Scientist: A tyrosine, able both to pack and to hydrogen-bond, sits on a strand at this site on our target, 8-oxo-dGTP diphosphatase. The target sequence is: MNSKKKTKTIRVAAGIICDSLEQKKKFFATAKGYGEFKGQWEFPGGKIEDGETPEQALIREIKEELGVRVRIGALIDTIEYDYPNFHLVMYCFFCELIEGEIKLLEAESGKWLTKETLYEVSWLPADVILVARIKELIC

The starting design is a 67-residue minibinder: SPAEVKERAQEYISRAVDLNEDIAIRLSHKVPRLLQQGDRRAVEVARRVYELLEAGDVAGARRVLAQ

How do the two meet?

Colleague: That tyrosine is target Y83, and binder S28 and H29, on helix 2, rest against it. Along the same helix, I25 meets target I10 and F86, and E21 pairs with target K8 and K47. Binder helix 1 runs past target P84 and N85. All structures and outcomes here are computed predictions, with nothing measured in a lab.

Scientist: Is binding stronger or weaker for a mutant with Q10->A and E21->Y?

Colleague: Weaker, by prediction, so the starting design stays. Binder Q10 touches target P84 and N85, and E21 makes two salt bridges, whereas the mutant has no reliable pose. Losing an acid between two lysines may hurt, but the two swaps can't be separated.

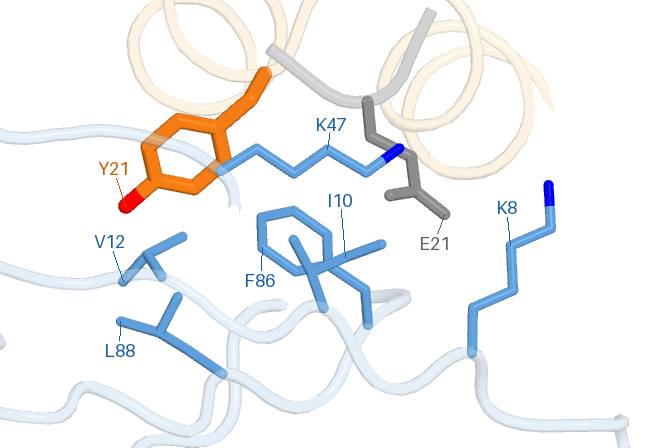
E21->Y is shown with the old side chain in gray, the new one in orange and target residues, including K8, I10 and K47, in blue. Only one of the repeated predictions is pictured each time, with dashes for its possible hydrogen bonds; the text follows the consensus of the predictions, so the two can differ.

Scientist: Imagine the starting design with only H29->N and R33->F. How would its affinity compare?

Colleague: Predicted affinity is higher, making this the best design so far. Binder N29 keeps the histidine's hydrogen bond to target Y83 and its packing against Y83 and L124. Binder position 33 trades a hydrogen bond to the backbone of target G39 for contact with target F37 and K38. A more compact polar group, new aromatic packing or both could account for the gain.

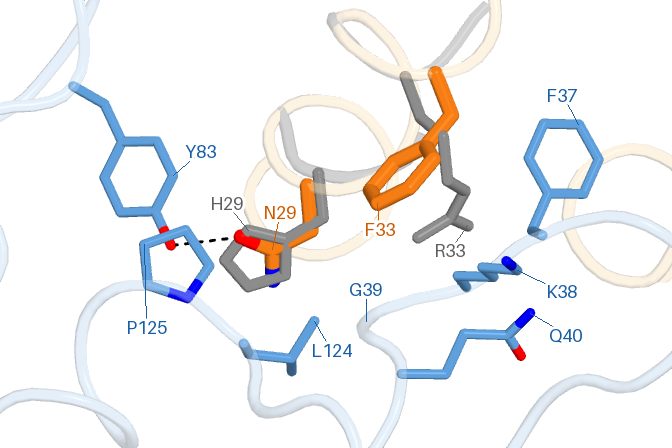
H29->N and R33->F are shown with target F37, K38, G39, Y83 and L124.

Scientist: Building on that, tighter or looser after S14->Y, N29->E, F33->K and R41->S?

Colleague: Far looser in the prediction, and the swaps are dropped. Binder S14 and N29 hydrogen-bond to target N85 and Y83, F33 lies against target F37, and R41 grazes target E36. The mutant can't be placed with confidence, so which change matters most is unclear.

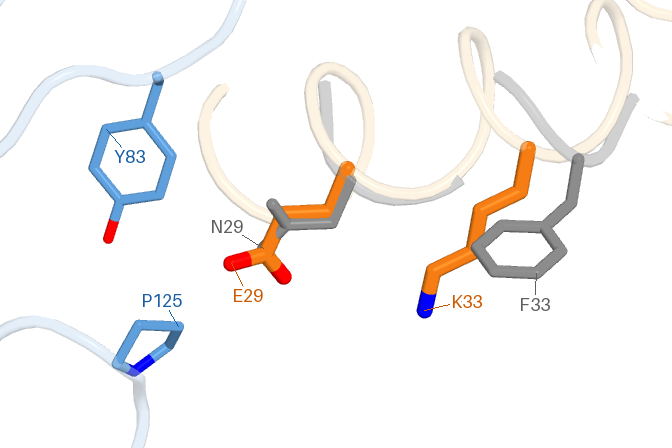
N29->E and F33->K appear with target Y83 and P125, the old binder laid onto the new pose.

Scientist: Pick the word for D18->E with N29->F: stronger or weaker?

Colleague: Much weaker, as modelled, with no dependable pose. Binder D18 forms salt bridges with target K5 and K8, and glutamate at least keeps that charge. Phenylalanine can't supply the side-chain hydrogen bond to target Y83, which makes it the likelier culprit, though it isn't isolated.

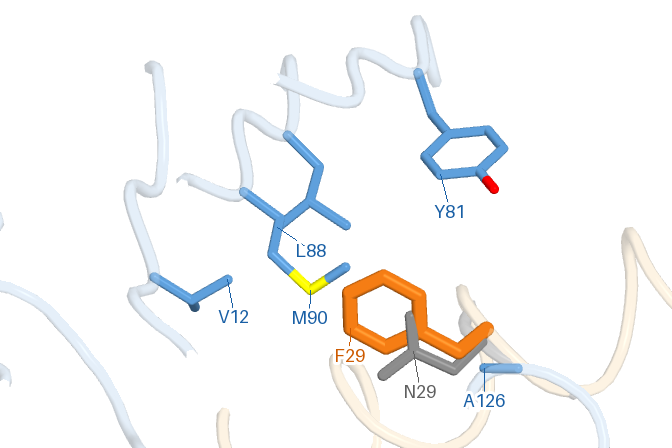
N29->F appears with target V12, Y81 and L88, the old binder laid onto the new pose.

Scientist: Suppose the best design so far takes S14->N, E21->Q, R26->E and K30->T. What happens to affinity?

Colleague: It is predicted to fall a long way. Binder Q21 reaches target K47 with a hydrogen bond in place of a salt bridge, position 14 loses its hydrogen bond to target N85, and position 30 comes off target F37. Removing binder R26 from beside the likewise positive target K32 apparently can't make up for these losses.

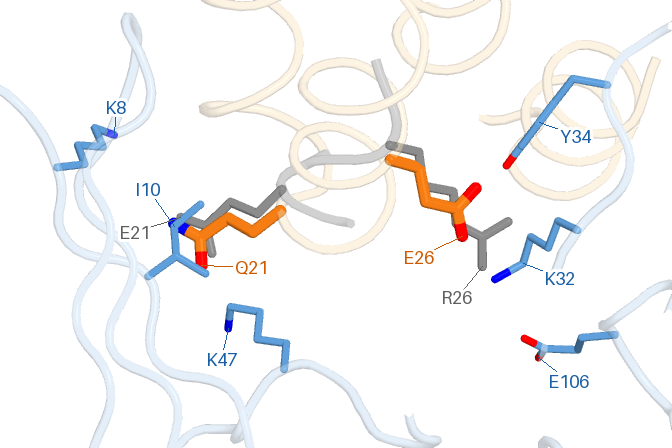
E21->Q and R26->E are shown with target K32, Y34 and K47.

Scientist: Tighter or looser with Q10->W and N29->W?

Colleague: The expected binding is far looser, and no clear pose emerges. Both original amides sit at hydrogen-bonded contacts, binder Q10 by target N85 and binder N29 by target Y83. Tryptophan may be too bulky for one or both places.

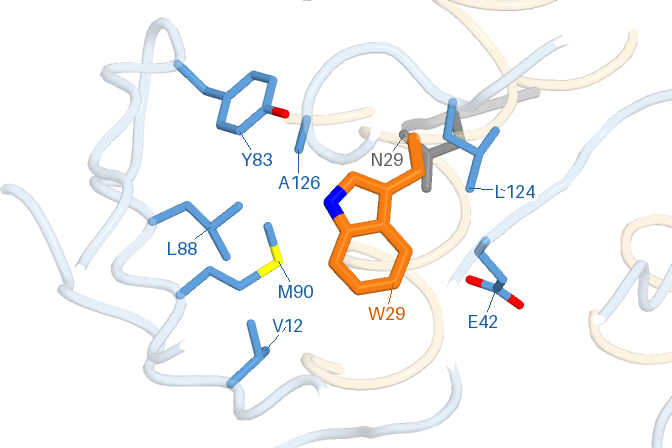
N29->W is shown with target Y83, L88 and L124.

Scientist: Stronger or weaker for I13->R, E21->R, N29->D and Q67->I?

Colleague: Far weaker, computationally, and the mutant's placement is uncertain. Binder I13 rests on target N85, while Q67 only brushes target Y34. I suspect the charges at 21 and 29 more: arginine would face target K47, and aspartate would bring an acid beside target Y83 and L124.

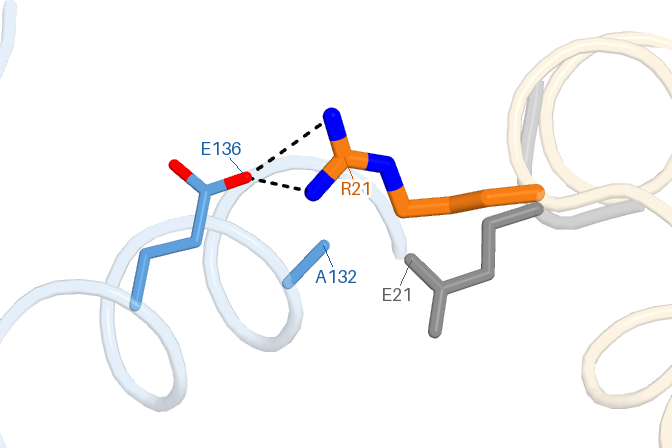
E21->R appears with target A132 and E136, the old binder laid onto the new pose.

Scientist: Picture a mutant differing only by Q37->H and Q67->V. How does its affinity compare?

Colleague: Predicted affinity is roughly unchanged, and neither swap is kept. Binder position 37 has no lasting contact either way, and position 67 only skims target Y34, plus F37 as valine. A salt bridge appears between binder R26 and target E42, without evident benefit.

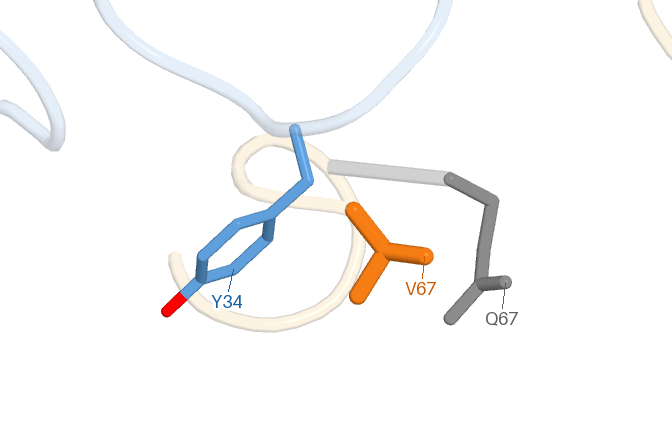
Q67->V is shown with target Y34.

Scientist: Do I13->Q and V17->E tighten or loosen binding?

Colleague: They loosen it greatly in the prediction, leaving no trustworthy pose. Binder I13 leans on target N85, and V17 on target K8 and F86. Both swaps make a hydrophobic contact polar, which probably weakens this face of helix 1, even with a lysine nearby for the glutamate.

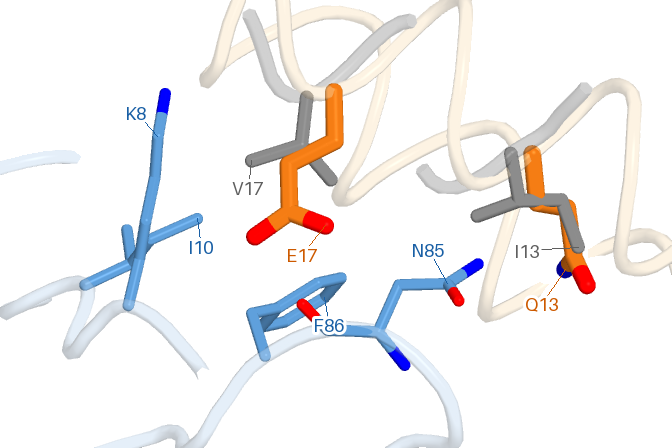
V17->E and I13->Q are shown with target K8, N85 and F86.

Scientist: Which word fits E21->N with L34->K, stronger or weaker?

Colleague: Weaker, by a wide computed margin, and the pose is unresolved. Asparagine can't reproduce the salt bridge from binder E21 to target K47. Binder L34 has no regular target contact, though replacing it could affect the binder's own fold.

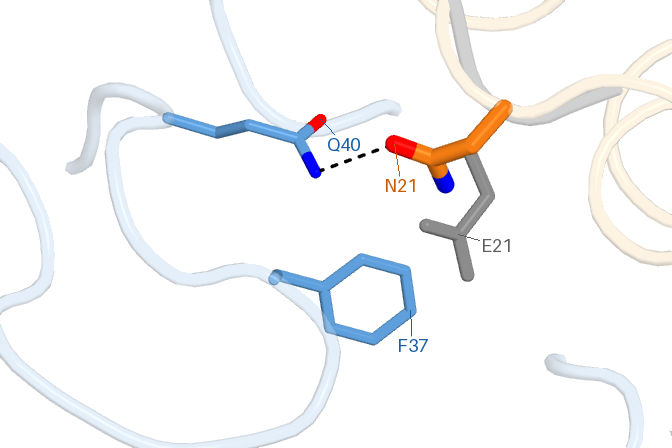
E21->N appears with target F37 and Q40, the old binder laid onto the new pose.

Scientist: If the only differences are E21->M and K30->H, where does affinity land?

Colleague: Far below the best design so far, as predicted, with no settled pose. Methionine could in principle pack against target I10 as E21 does, but offers target K47 no charge. Binder K30's contact with target F37 is also at stake, so either swap could contribute.

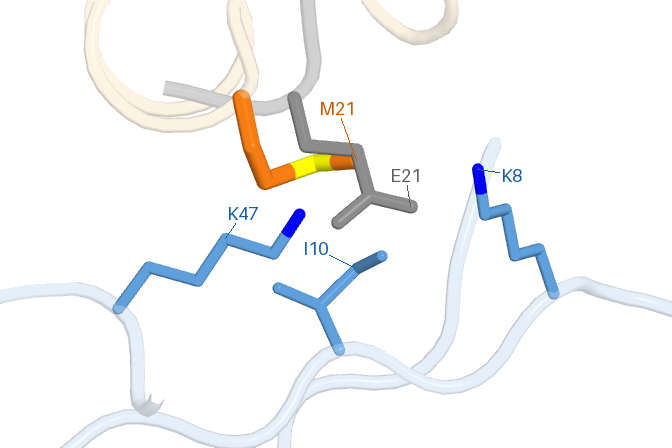
E21->M is shown with target K8, I10 and K47.

Scientist: Tighter or looser after A16->V and E21->D?

Colleague: Tighter, as modelled, and both swaps carry forward. Where binder E21 now pairs only with target K47, D21 bridges both K8 and K47 and still touches I10. Binder V17 and D22 also gain backbone hydrogen bonds with those two lysines. The shorter acid may seat this region better, although V16, with no steady target contact, could help indirectly.

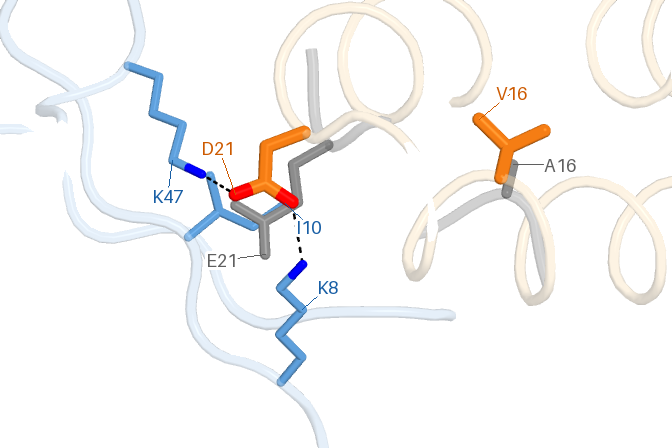
E21->D and A16->V are shown with target K8, I10 and K47.

Scientist: Is a mutant with D21->P, I25->F, N29->Q and F33->I stronger or weaker?

Colleague: Predicted binding is much weaker, with no convincing pose. Binder F33 hardly touches the target in this design, but D21 holds two salt bridges, I25 nestles against target I10, F86 and L88, and N29 bonds to target Y83. Disturbing three central contacts together may be too much.

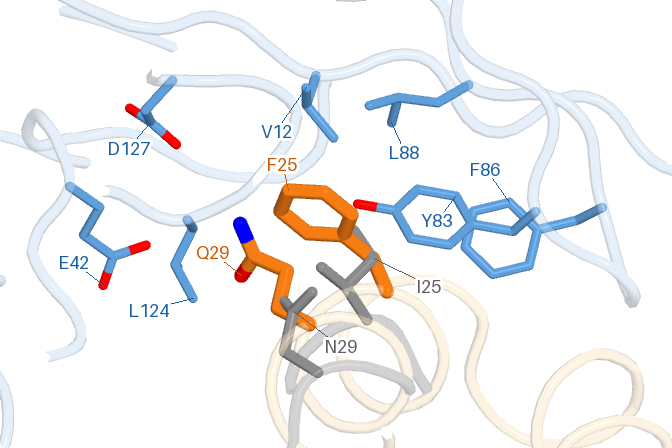
I25->F and N29->Q are shown with target Y83, F86, L88 and L124.

Scientist: Imagine just V17->N and Q67->F. How would affinity compare?

Colleague: It comes out far lower in the prediction. Binder N17 keeps the backbone hydrogen bond to target K8 but loses valine's contact with target F86. Binder F67 now lies on target F37, and N29 and K30 gain hydrogen bonds with target Q40. The lost hydrophobic contact plausibly outweighs those additions, though F67 may have its own cost.

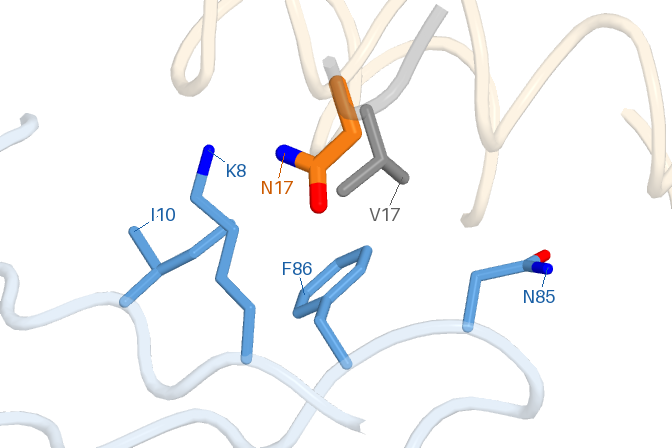
V17->N is shown with target K8 and F86.

Scientist: Tighter or looser with K6->E, P32->M, R40->P and A66->S?

Colleague: Tighter, by prediction, and this becomes the best design so far. Binder P32 has no stable target contact, whereas M32 reaches target Y83 and P125. Binder S66 just grazes target G33 and Y34, positions 6 and 40 stay off the interface, and Q10 gains a hydrogen bond to target N85. Methionine may help by adding packing and removing a proline from helix 2, but the gain belongs to all four together.

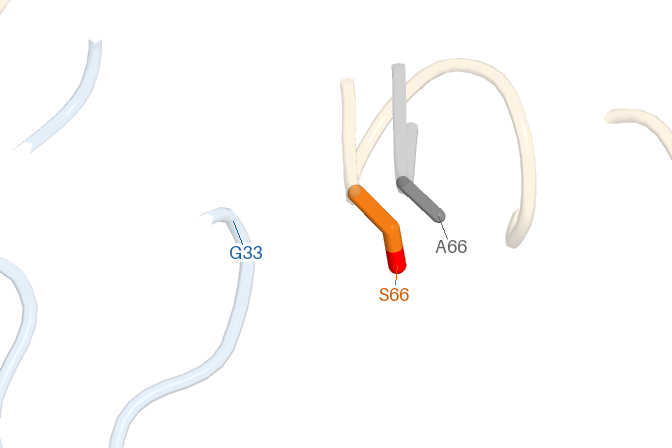
A66->S is shown with target G33.

Scientist: From there, stronger or weaker for D18->L, N29->L, L34->R and S66->D?

Colleague: Far weaker, as computed. Binder L18 loses the salt bridge to target K5, and L29 packs against target Y83 without the hydrogen bond. Binder R34 picks up a salt bridge to target E36 as R41 loses its own, and D66 meets target Y34. Extra packing seems a poor substitute for the lost polar contacts.

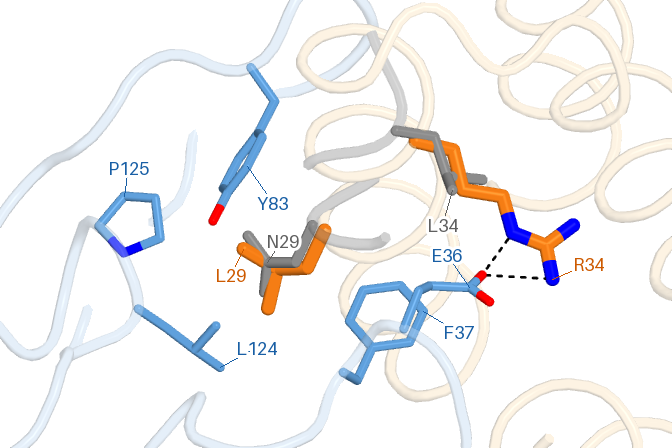
N29->L and L34->R are shown with target E36, Y83, L124 and P125.

Scientist: Take a version differing by V5->E, D21->P, M32->Q and R41->S. Is affinity higher or lower?

Colleague: Lower, the prediction says. Binder P21 still touches target I10 and K47 but forms no salt bridges, Q32 slips off target Y83, and S41 gives up the pairing with target E36. Binder position 5 stays out of contact. Any of those losses could contribute.

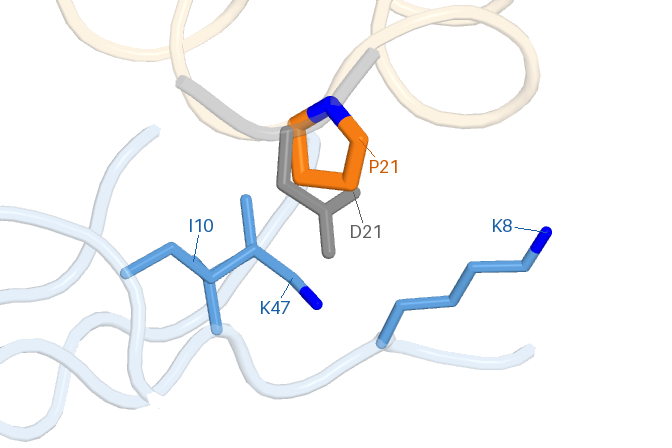
D21->P is shown with target K8, I10 and K47.

Scientist: Tighter or looser after S14->N and I25->V?

Colleague: Looser, as modelled, and the pose shifts. Binder N14 loses serine's backbone hydrogen bond with target K5, while V25 keeps isoleucine's partners, target I10, F86 and L88. Binder R26 gains salt bridges to target E61 and E65, but Q10, K30 and R41 each lose a contact. The smaller valine might encourage that shift, though N14 could too.

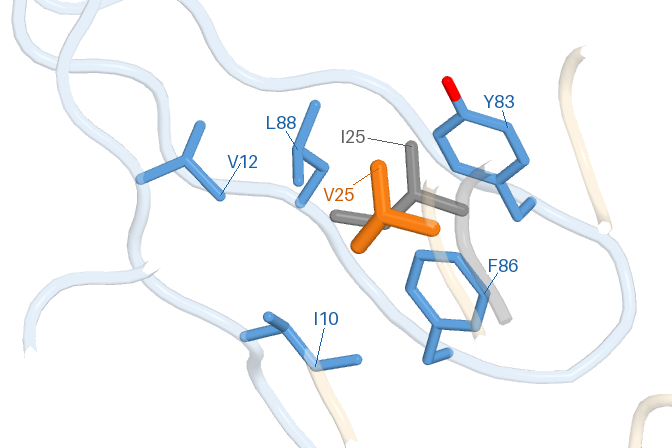
I25->V is shown with target I10, F86 and L88.

Scientist: And D22->Y with S28->P, stronger or weaker?

Colleague: Much weaker in the prediction, with no credible pose. Binder D22 has no consistent target contact in this design, but S28 sits against target Y83 and F86. Proline lacks the backbone hydrogen that a helix relies on, so it may distort helix 2 there.

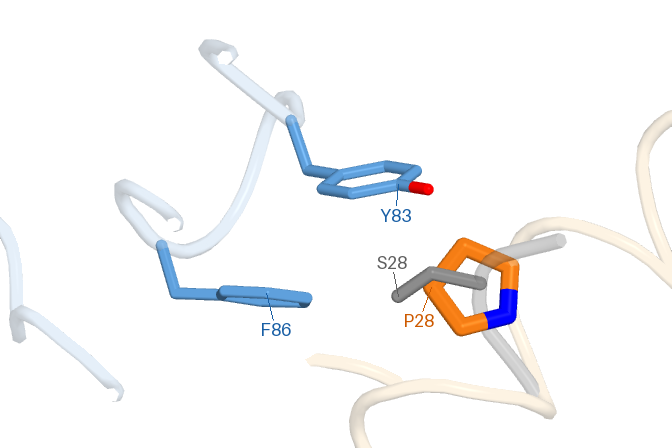
S28->P is shown with target Y83 and F86.

Scientist: Which design is best overall?

Colleague: The one carrying K6->E, A16->V, E21->D, H29->N, P32->M, R33->F, R40->P and A66->S. Its predicted binding is far better than the start's, and its interface is modelled with confidence. Its sequence is: SPAEVEERAQEYISRVVDLNDDIAIRLSNKVMFLLQQGDPRAVEVARRVYELLEAGDVAGARRVLSQ

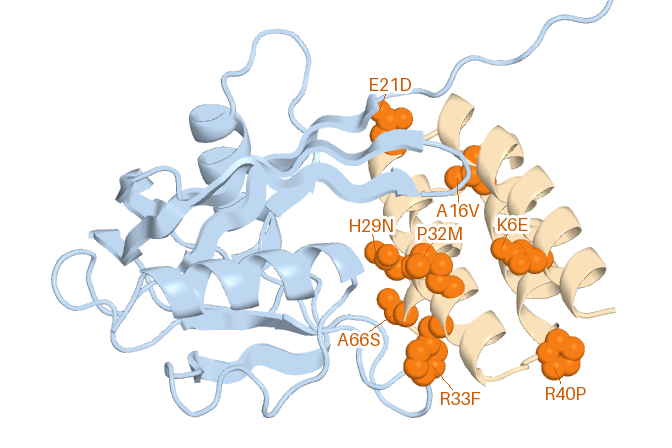
The final complex is shown with the target in pale blue, the binder in pale orange and side chains that differ from the start as orange spheres.

Scientist: So what does this target want from a binder?

Colleague: The predictions favor a hydrophobic center with specific polar contacts around it. On the binder, that means an acid at 21, aspartate in the best design, for target K8 and K47, and aliphatic side chains at 17 and 25 for the patch around target F86. Around target Y83, they favor a small S28, a compact hydrogen-bonding N29 and a flexible, nonpolar M32. At the edges, binder Q10 and S14 meet target N85, K30 and F33 cover target F37, and D18 and R41 pair with target K5 and E36, respectively.

Because the swaps come in groups, each preference is an inference. Still, the predictions argue against removing the acid at 21, making 17 polar, replacing asparagine at 29 with something bulky, acidic or purely hydrophobic, and putting proline into the contact face of helix 2.